# Minibinder edits against Delta(5)-3-ketosteroid isomerase

The target is Delta(5)-3-ketosteroid isomerase from Sphingomonadales.

Target sequence: MPELPEMAKGQLAGQAGALPAEHIRDVFVRYTELFSDCDDDGVAALYAEDAVLRDPVTGPAVQGRQAIRDWYQMAFDAMDCPMDMRLEGAVRVAGNLAAAALVVRTHSNGQPLRVDTLDVMQFNDDGLIAAMDAYFGPSNYHMD

Starting binder sequence: MTLSEMEKILEEVIEKHPDASKDEIKELVKERLIEEKGLDKDDIVQESFFHSAFDFIYVMYKNR

Predicted complex (target, then binder):
């Protein structure tokens, strides 16, 4: 890792002992692959046993790995699979917190659909997702 | 149930209630899904799913 510039050392001191950023980025990459394959068991395995999901962030919380798995199952059963979910830009990592822009491409009634989200994840010390908030609303849907 | 089935129910509800608000339409669609598609109103997972799915199909309908 390159040495931090002096001015940043004080600002970032509270992030000492965090998970490797490479692990966090890898979880986002694996999430996109598993989501694209509509692999509900695989996606749920990224989550802690006591994790919380809000998807979208304005909706009710889904508590626990099993309930989260069931939520993804319902979502994937409702959609045309496989989908194409990809990272848009770099994952932003701050300690055990991270956020990434994602683009999901799929179809509804044969028409292309794109949804742009920002997924915010908190990780526990074991490297599992402890909390996931997906930011998107009506303005993030594109039908062309 | 699929998003296409939910979209059909949404279309029918809107046609029958042209003056209903989005919130009123949402409740009517939920009632139809409970009655016709087996949505369990007491299951938090299904409630969260319905919340997300309704916003999705509503956007799809408005862009037609």
């Amino acid at each position: 890792m390159p040495e931090l510039p002096e001015m940043a050392k004080g600002q970032l001191a509270g992030q000492a002992g965090a998970l490797p950023a490479e692990h966090i980025r890898d979880v986002f990459v694996r999430y996109t692959e598993l989501f694209s394959d509509c692999d509900d068991d695989g996606v749920a395995a990224l989550y802690a046993e006591d994790a919380v999901l809000r998807d979208p962030v304005t909706g009710p919380a889904v508590q626990g790995r099993q309930a989260i798995r069931d939520w993804y199952q319902m979502a994937f059963d409702a959609m045309d699979c496989p989908m194409d979910m990809r990272l848009e830009g770099a994952v932003r990592v701050a300690g055990n917190l991270a956020a990434a822009a994602l683009v999901v491409r799929t179809h509804s009634n044969g028409q292309p659909l794109r949804v742009d989200t920002l997924d915010v994840m908190q990780f526990n010390d074991d490297g599992l997702i402890a909390a996931m908030d997906a930011y998107f609303g009506p303005s993030n849907y594109h039908m062309d | 149930m699929t998003l296409s089935e939910m979209e059909k129910i949404l279309e029918e509800v809107i046609e029958k209630h042209p003056d209903a608000s989005k919130d009123e339409i949402k409740e009517l669609v939920k009632e139809r899904l409970i009655e016709e598609k087996g949505l369990d109103k007491d299951d938090i997972v299904q409630e969260s799913f319905f919340h997300s799915a309704f916003d999705f199909i509503y956007v799809m309908y408005k862009n037609r």

All structures and binding effects described here are computed predictions, not measurements.

## Thr2→Leu

Per the model, Thr2→Leu probably leaves recognition of the target intact. The binder's Thr2 lies in a loop and only grazes target Asp77 and Ala78. Leucine finds no lasting contact, and binder Ser4 loses its hydrogen bond to target Asn109 at no evident cost. The starting design remains the template, meaning the best design so far, on which each mutant is built.

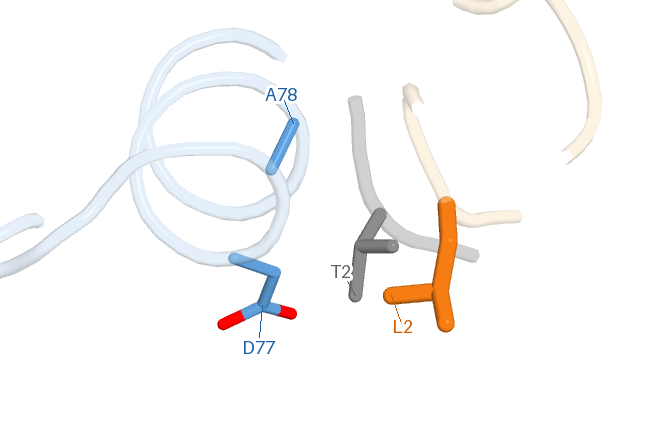
Thr2→Leu near target Asp77 and Ala78, with the old side chain gray, the new one orange and target residues blue. The close-ups each come from a single predicted structure, whose polar contacts are dashed; the text goes by what most predictions agree on, which may be fewer bonds.

## Ser48→Phe

The binder bearing Ser48→Phe is predicted to stick to the target worse than the template. Ser48, in the binder's helix 3, rests against target Pro60 and hydrogen-bonds to target Trp71. The mutant cannot be placed reliably, perhaps because a phenyl ring is too large for this space. Serine stays.

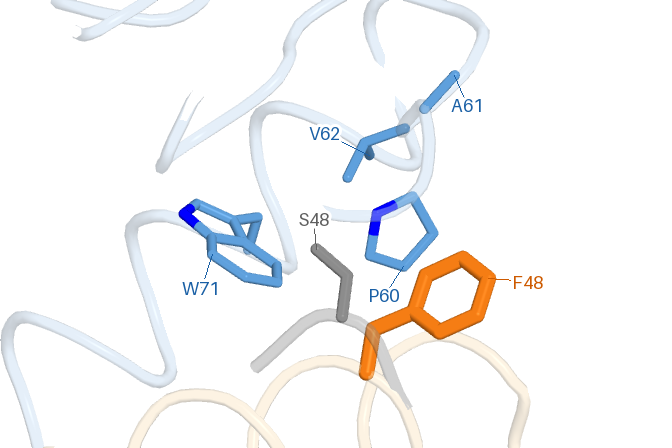
Ser48→Phe with target Pro60, Ala61, Val62 and Trp71.

## Phe49→Lys

Under Phe49→Lys, predicted affinity for the target goes down. Phe49 in helix 3 lies against Met74, Ala75 and Ala78, a nonpolar patch on a target helix. The mutant's position is uncertain, but a charged, flexible chain is plausibly a poor partner for that patch. The edit is dropped.

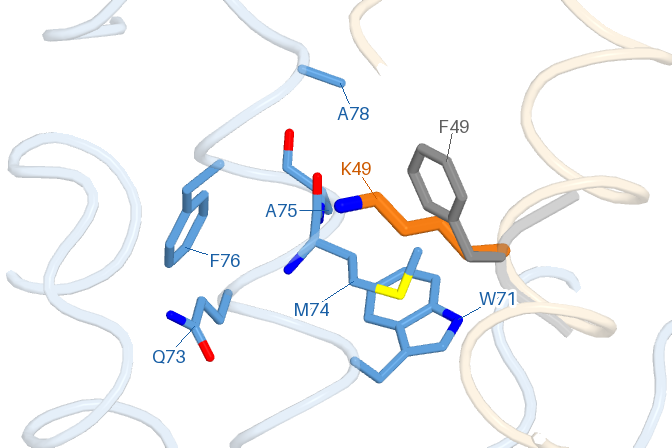
Phe49→Lys, laid onto the earlier design's pose, with target Trp71, Met74, Ala75 and Ala78.

## Ile44→Leu

Against the target, the Ile44→Leu mutant is expected to perform on par with the template. Ile44 in helix 3 just brushes target Ala61, and leucine makes no consistent contact, so there seems to be little at stake. The template keeps isoleucine.

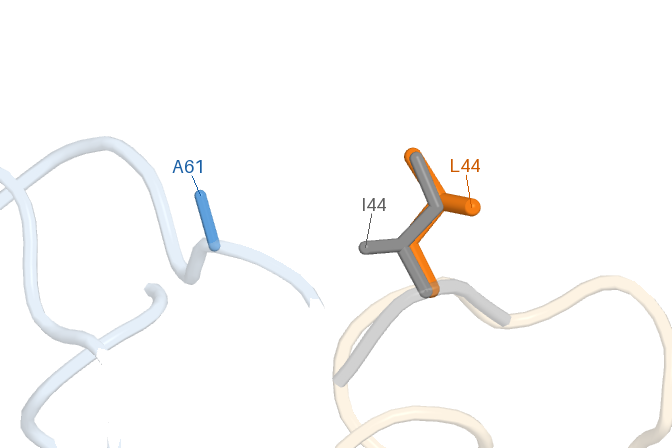
Ile44→Leu beside target Ala61.

## Phe56→Tyr

For Phe56→Tyr, the computed call is no difference. Either ring reaches from helix 3 to target Ser108, Leu113 and Tyr141. Tyrosine adds a hydrogen bond to Ser108, while binder Met60 loses touch with that same residue. Gain and loss may cancel, and the edit is not kept.

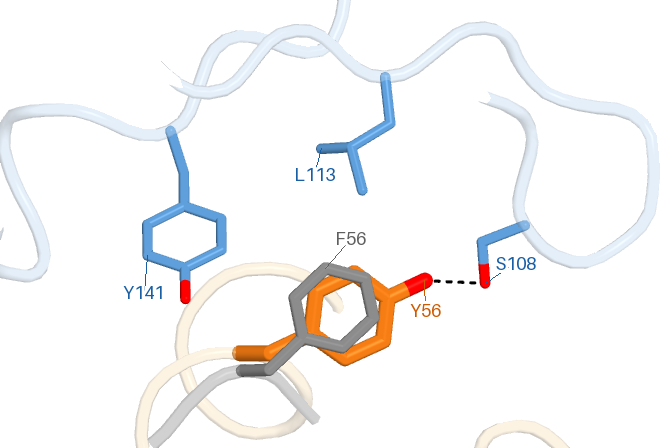
Phe56→Tyr with target Ser108, Leu113 and Tyr141.

## Ser4→Asn

The predicted effect of Ser4→Asn is that binding gets neither stronger nor weaker. At this helix 1 position, both residues hydrogen-bond to target Asn109, so one small polar side chain appears to stand in for the other. The template is unchanged.

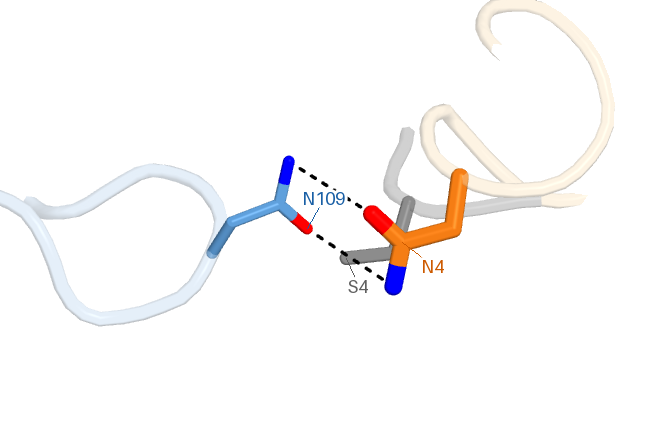
Ser4→Asn beside target Asn109.

## Ser48→Gly

Per the model, Ser48→Gly probably impairs recognition of the target. Glycine removes the side chain that meets target Pro60 and Trp71, and no dependable bound arrangement emerges. Lost packing and glycine's tendency to loosen a helix could both contribute. The edit is set aside.

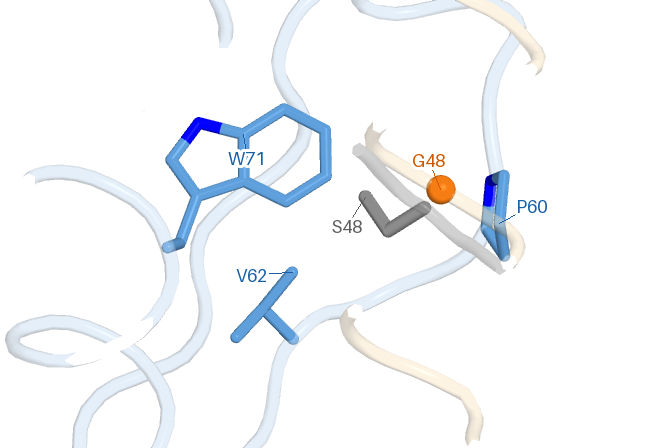
Ser48→Gly with target Pro60, Val62 and Trp71.

## Ser48→Ala

The binder bearing Ser48→Ala is predicted to stick to the target better than the template. Alanine still sits against target Pro60 but gives up the hydrogen bond to target Trp71, and binder Met60 loses contact with target Ser108.

These losses do not explain a gain. One reading, which also fits phenylalanine and glycine, is that the site suits a small side chain that stabilizes a helix. This mutant becomes the template.

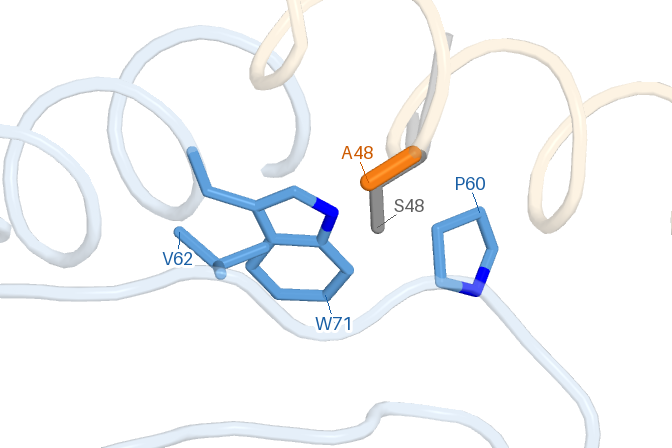
Ser48→Ala with target Pro60, Val62 and Trp71.

## Glu47→Asp

Under Glu47→Asp, modelled affinity goes down. Glu47 in helix 3 has no stable target contact in the template, and the mutant's placement is unclear, so contacts offer no explanation. Aspartate's lower helix propensity is a possible cause. Glutamate stays.

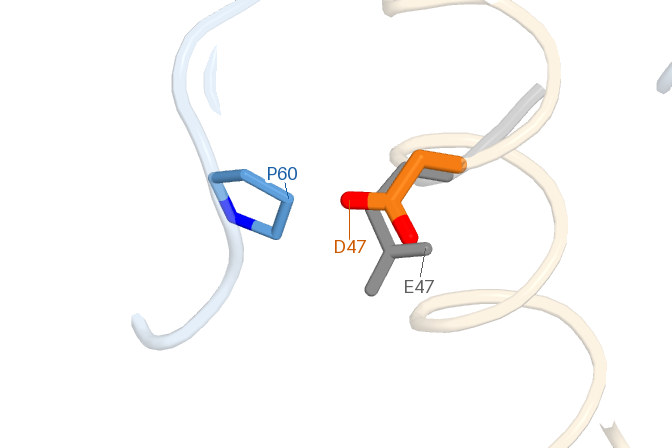
Glu47→Asp near target Pro60.

## Asp55→Phe

Against the target, the Asp55→Phe mutant is predicted to perform worse than the template. The binder's Asp55, in helix 3, has no regular partner, whereas phenylalanine reaches target Pro56, Phe136, Gly137, Pro138 and Tyr141. Binder Met60 also regains target Ser108. The added contacts leave the decline unexplained, a reminder that touching more of the target need not help. The edit is dropped.

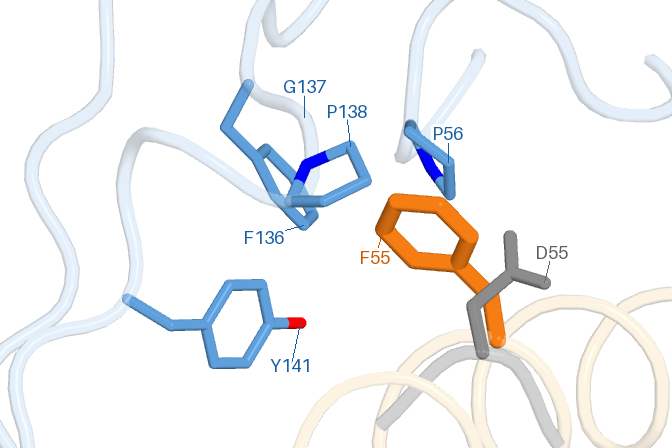
Binder Asp55→Phe with target Pro56, Phe136, Gly137, Pro138 and Tyr141.

## Phe49→Leu

For Phe49→Leu, the computed call is far worse. Without the ring that covers target Met74, Ala75 and Ala78, the model finds no convincing fit. Since leucine is also nonpolar, hydrophobicity alone seems insufficient. The patch may need the broad, flat face that both leucine and lysine lack. Phe49 stays.

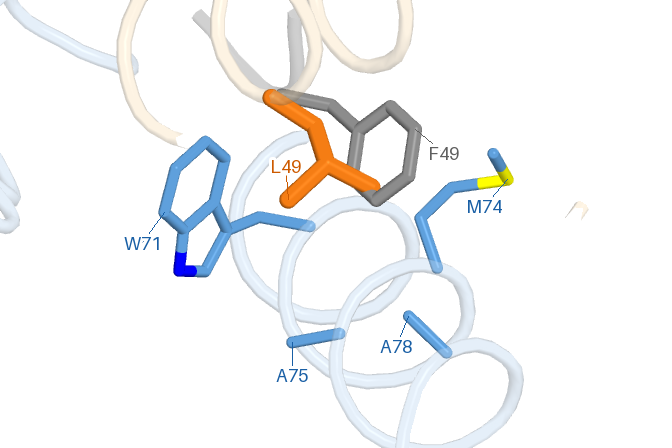
Phe49→Leu with target Trp71, Met74, Ala75 and Ala78.

## Ser52→Trp

The predicted effect of Ser52→Trp is that binding gets much stronger. Ser52 in helix 3 hydrogen-bonds to the backbone of target Asp55. Tryptophan trades that bond for packing against target Pro56, Trp71, Ala75, Met79 and Phe136, and probably fills a hydrophobic pocket that serine leaves mostly empty.

Nearby, binder Ile44 now meets target Pro60, and binder His51 gains both packing and a hydrogen bond with target Thr58. The mutant, carrying Ala48 and Trp52, becomes the template.

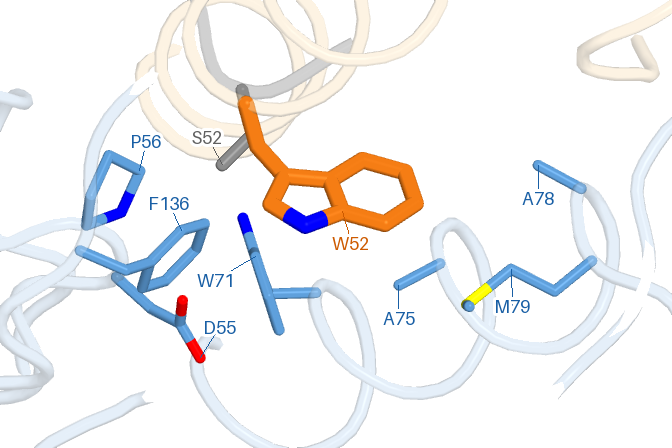
Ser52→Trp with target Asp55, Pro56, Trp71, Ala75, Met79 and Phe136.

## Ser4→Ala

Per the model, Ser4→Ala probably leaves recognition intact. The hydrogen bond to target Asn109 gives way to a glancing contact. With serine, asparagine and alanine all faring alike, that bond appears dispensable. The template keeps serine.

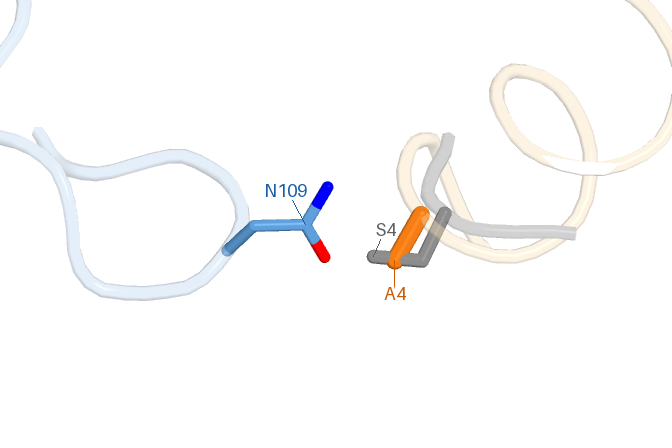
Ser4→Ala beside target Asn109.

## Met60→Tyr

The binder bearing Met60→Tyr is expected to stick to the target less well than the template. Met60, late in helix 3, touches target Ser108, Leu113 and Met143. Tyrosine retains only Met143, although binder Glu7 gains a hydrogen bond to target Ser108. A rigid ring may follow this surface less closely than methionine's flexible, nonpolar chain. The edit is not kept.

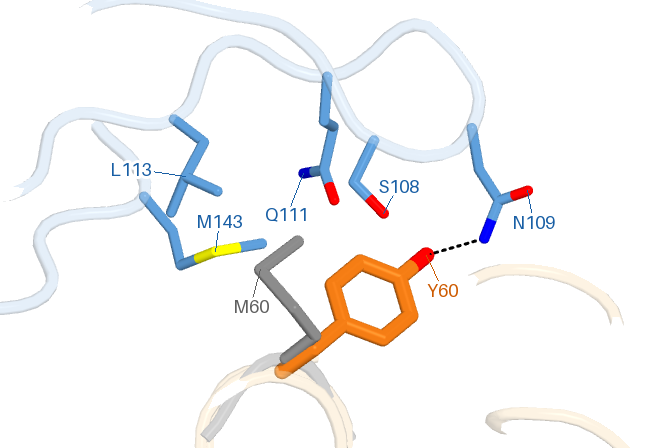
Met60→Tyr with target Ser108, Leu113 and Met143.

## Gln46→Asp, His51→Phe and Phe56→Val

Under Gln46→Asp, His51→Phe and Phe56→Val together, predicted affinity goes up. All three sit in helix 3. Asp46 keeps glutamine's contact with target Met74. Phe51 covers the same target loop residues as histidine (Pro56, Thr58, Gly59 and Pro60), without the hydrogen bond to Thr58. Val56 holds on to target Tyr141 but no longer reaches target Leu113.

Elsewhere, binder Trp52 gains contact with target Ala78 and a hydrogen bond to target Tyr141. Binder Glu7 loses its hydrogen bond to target Asn109, and binder Ile44 leaves target Pro60. A less polar ring may suit the loop's prolines, or a smaller residue at binder position 56 may let Trp52 settle, but no single edit can be credited. All three enter the template.

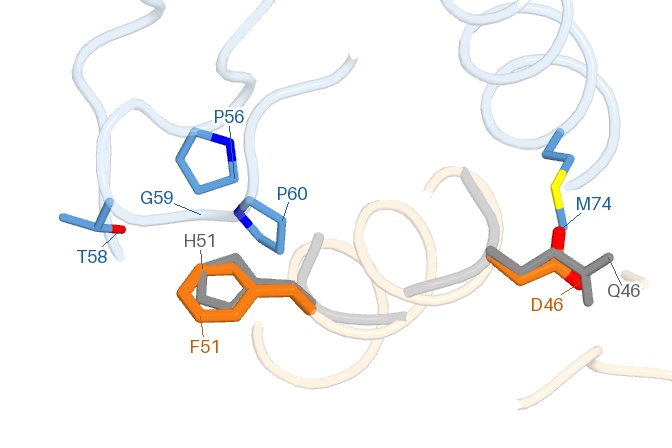
His51→Phe and Gln46→Asp with target Pro56, Thr58, Gly59, Pro60 and Met74.

## Val56→Ile

Against the target, the Val56→Ile mutant is predicted to perform on par with the template. Both branched side chains lean on target Tyr141, and the extra carbon finds no new partner. Binder Trp52 loses its hydrogen bond to Tyr141, which suggests that this bond is not essential. Valine stays.

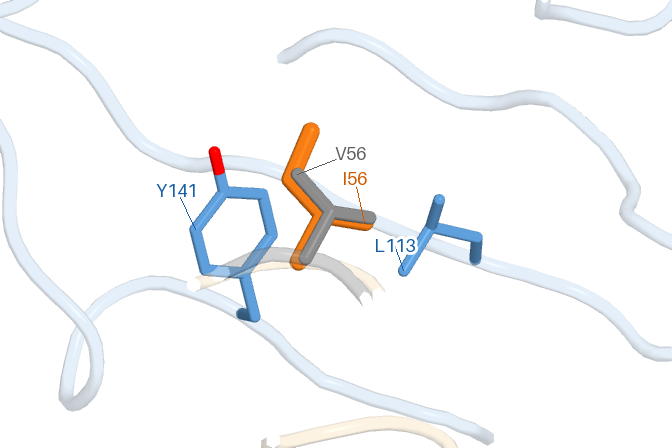
Val56→Ile with target Leu113 and Tyr141.

## Met60→Gln

For Met60→Gln, the computed call is far worse. In this template, methionine lies against target Ser108 and Met143. Glutamine keeps Met143 and hydrogen-bonds to Ser108, and binder Val59 also reaches Met143. However, binder Asp46 loses target Met74, and binder Trp52 loses target Pro56 and Ala78. The polar amide may be a poor substitute for nonpolar packing and may shift helix 3 as a whole. Methionine stays.

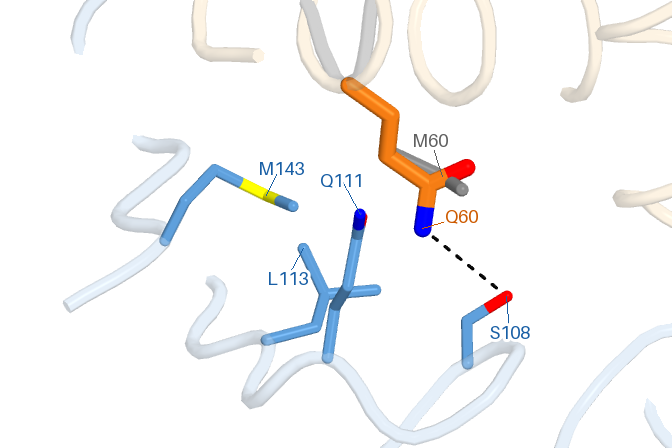
Met60→Gln with target Ser108, Gln111, Leu113 and Met143.

## Val45→Met, Asp46→Asn and Ala48→Glu

The predicted effect of combining Val45→Met, Asp46→Asn and Ala48→Glu is that binding gets much weaker. In the template's helix 3, Val45 nestles against target Ala67, Asp70 and Trp71, Asp46 against target Met74, and Ala48 against target Pro60. The mutant has no trustworthy placement. A long, charged glutamate would conflict with the apparent preference for a small residue at 48, though the three effects cannot be separated. None is kept.

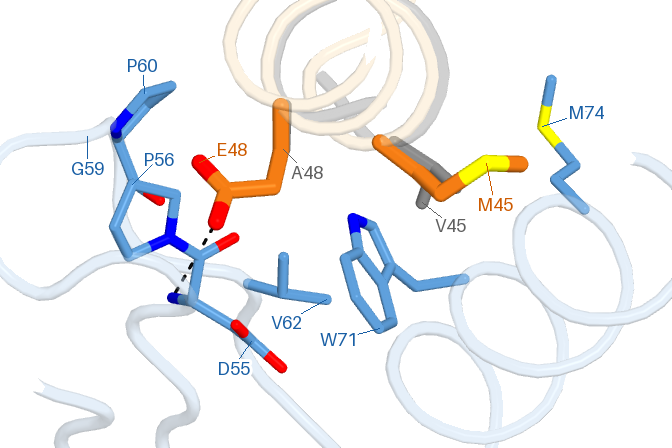
Val45→Met and Ala48→Glu with target residues including Pro60, Val62, Trp71 and Met74.

## Leu3→Trp

Per the model, Leu3→Trp probably impairs recognition severely. Leu3 in helix 1 rests on target Ala78, and their backbones share a hydrogen bond. Where the mutant would sit is unresolved, but the bulky indole may prevent so close an approach. Leucine stays.

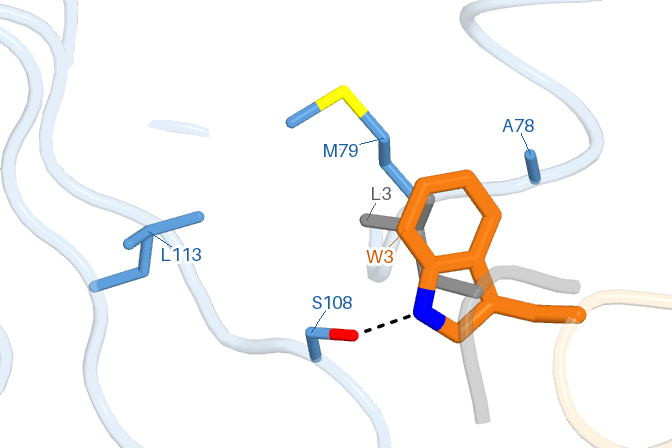
Leu3→Trp with target Ala78, Met79, Ser108 and Leu113.

## The resulting design

The best design overall carries Gln46→Asp, Ser48→Ala, His51→Phe, Ser52→Trp and Phe56→Val. It is predicted to bind far better than the starting design, and its interface is modelled with confidence.

Final binder sequence: MTLSEMEKILEEVIEKHPDASKDEIKELVKERLIEEKGLDKDDIVDEAFFFWAFDVIYVMYKNR

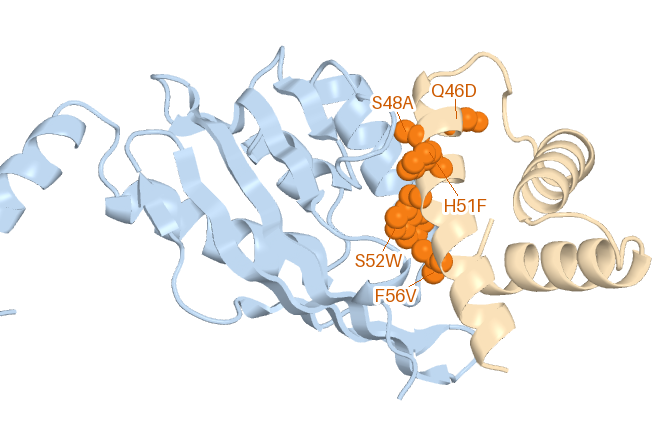
The final complex, with the target pale blue, the binder pale orange and side chains that differ from the start as orange spheres.

## What this target wants from a binder

The predictions favor a largely nonpolar face on the binder's helix 3, built around two aromatic residues. Trp52, the largest single gain, sits among target Pro56, Trp71, Ala75, Ala78, Met79 and Phe136, while Phe49 covers target Met74, Ala75 and Ala78. Alanine is the best residue tried at binder position 48, against target Pro60, and methionine at 60, against target Ser108 and Met143. From helix 1, Leu3 holds target Ala78.

Binder Val45, Asp46, Phe51, Val56 and Val59 extend the face. Of these, Asp46, Phe51 and Val56 are supported only as a group, and Val59 is untested. Binder positions 2, 4 and 44 tolerate the edits tried, and 56 accepts conservative swaps. Individual side-chain hydrogen bonds seem to matter less than nonpolar fit.

On the binder, the predictions argue against lysine or leucine at 49, glycine or bulk at 48, tyrosine or glutamine at 60, and tryptophan at 3. They also favor keeping Glu47 over aspartate and Asp55 over phenylalanine, even though that ring touches more of the target.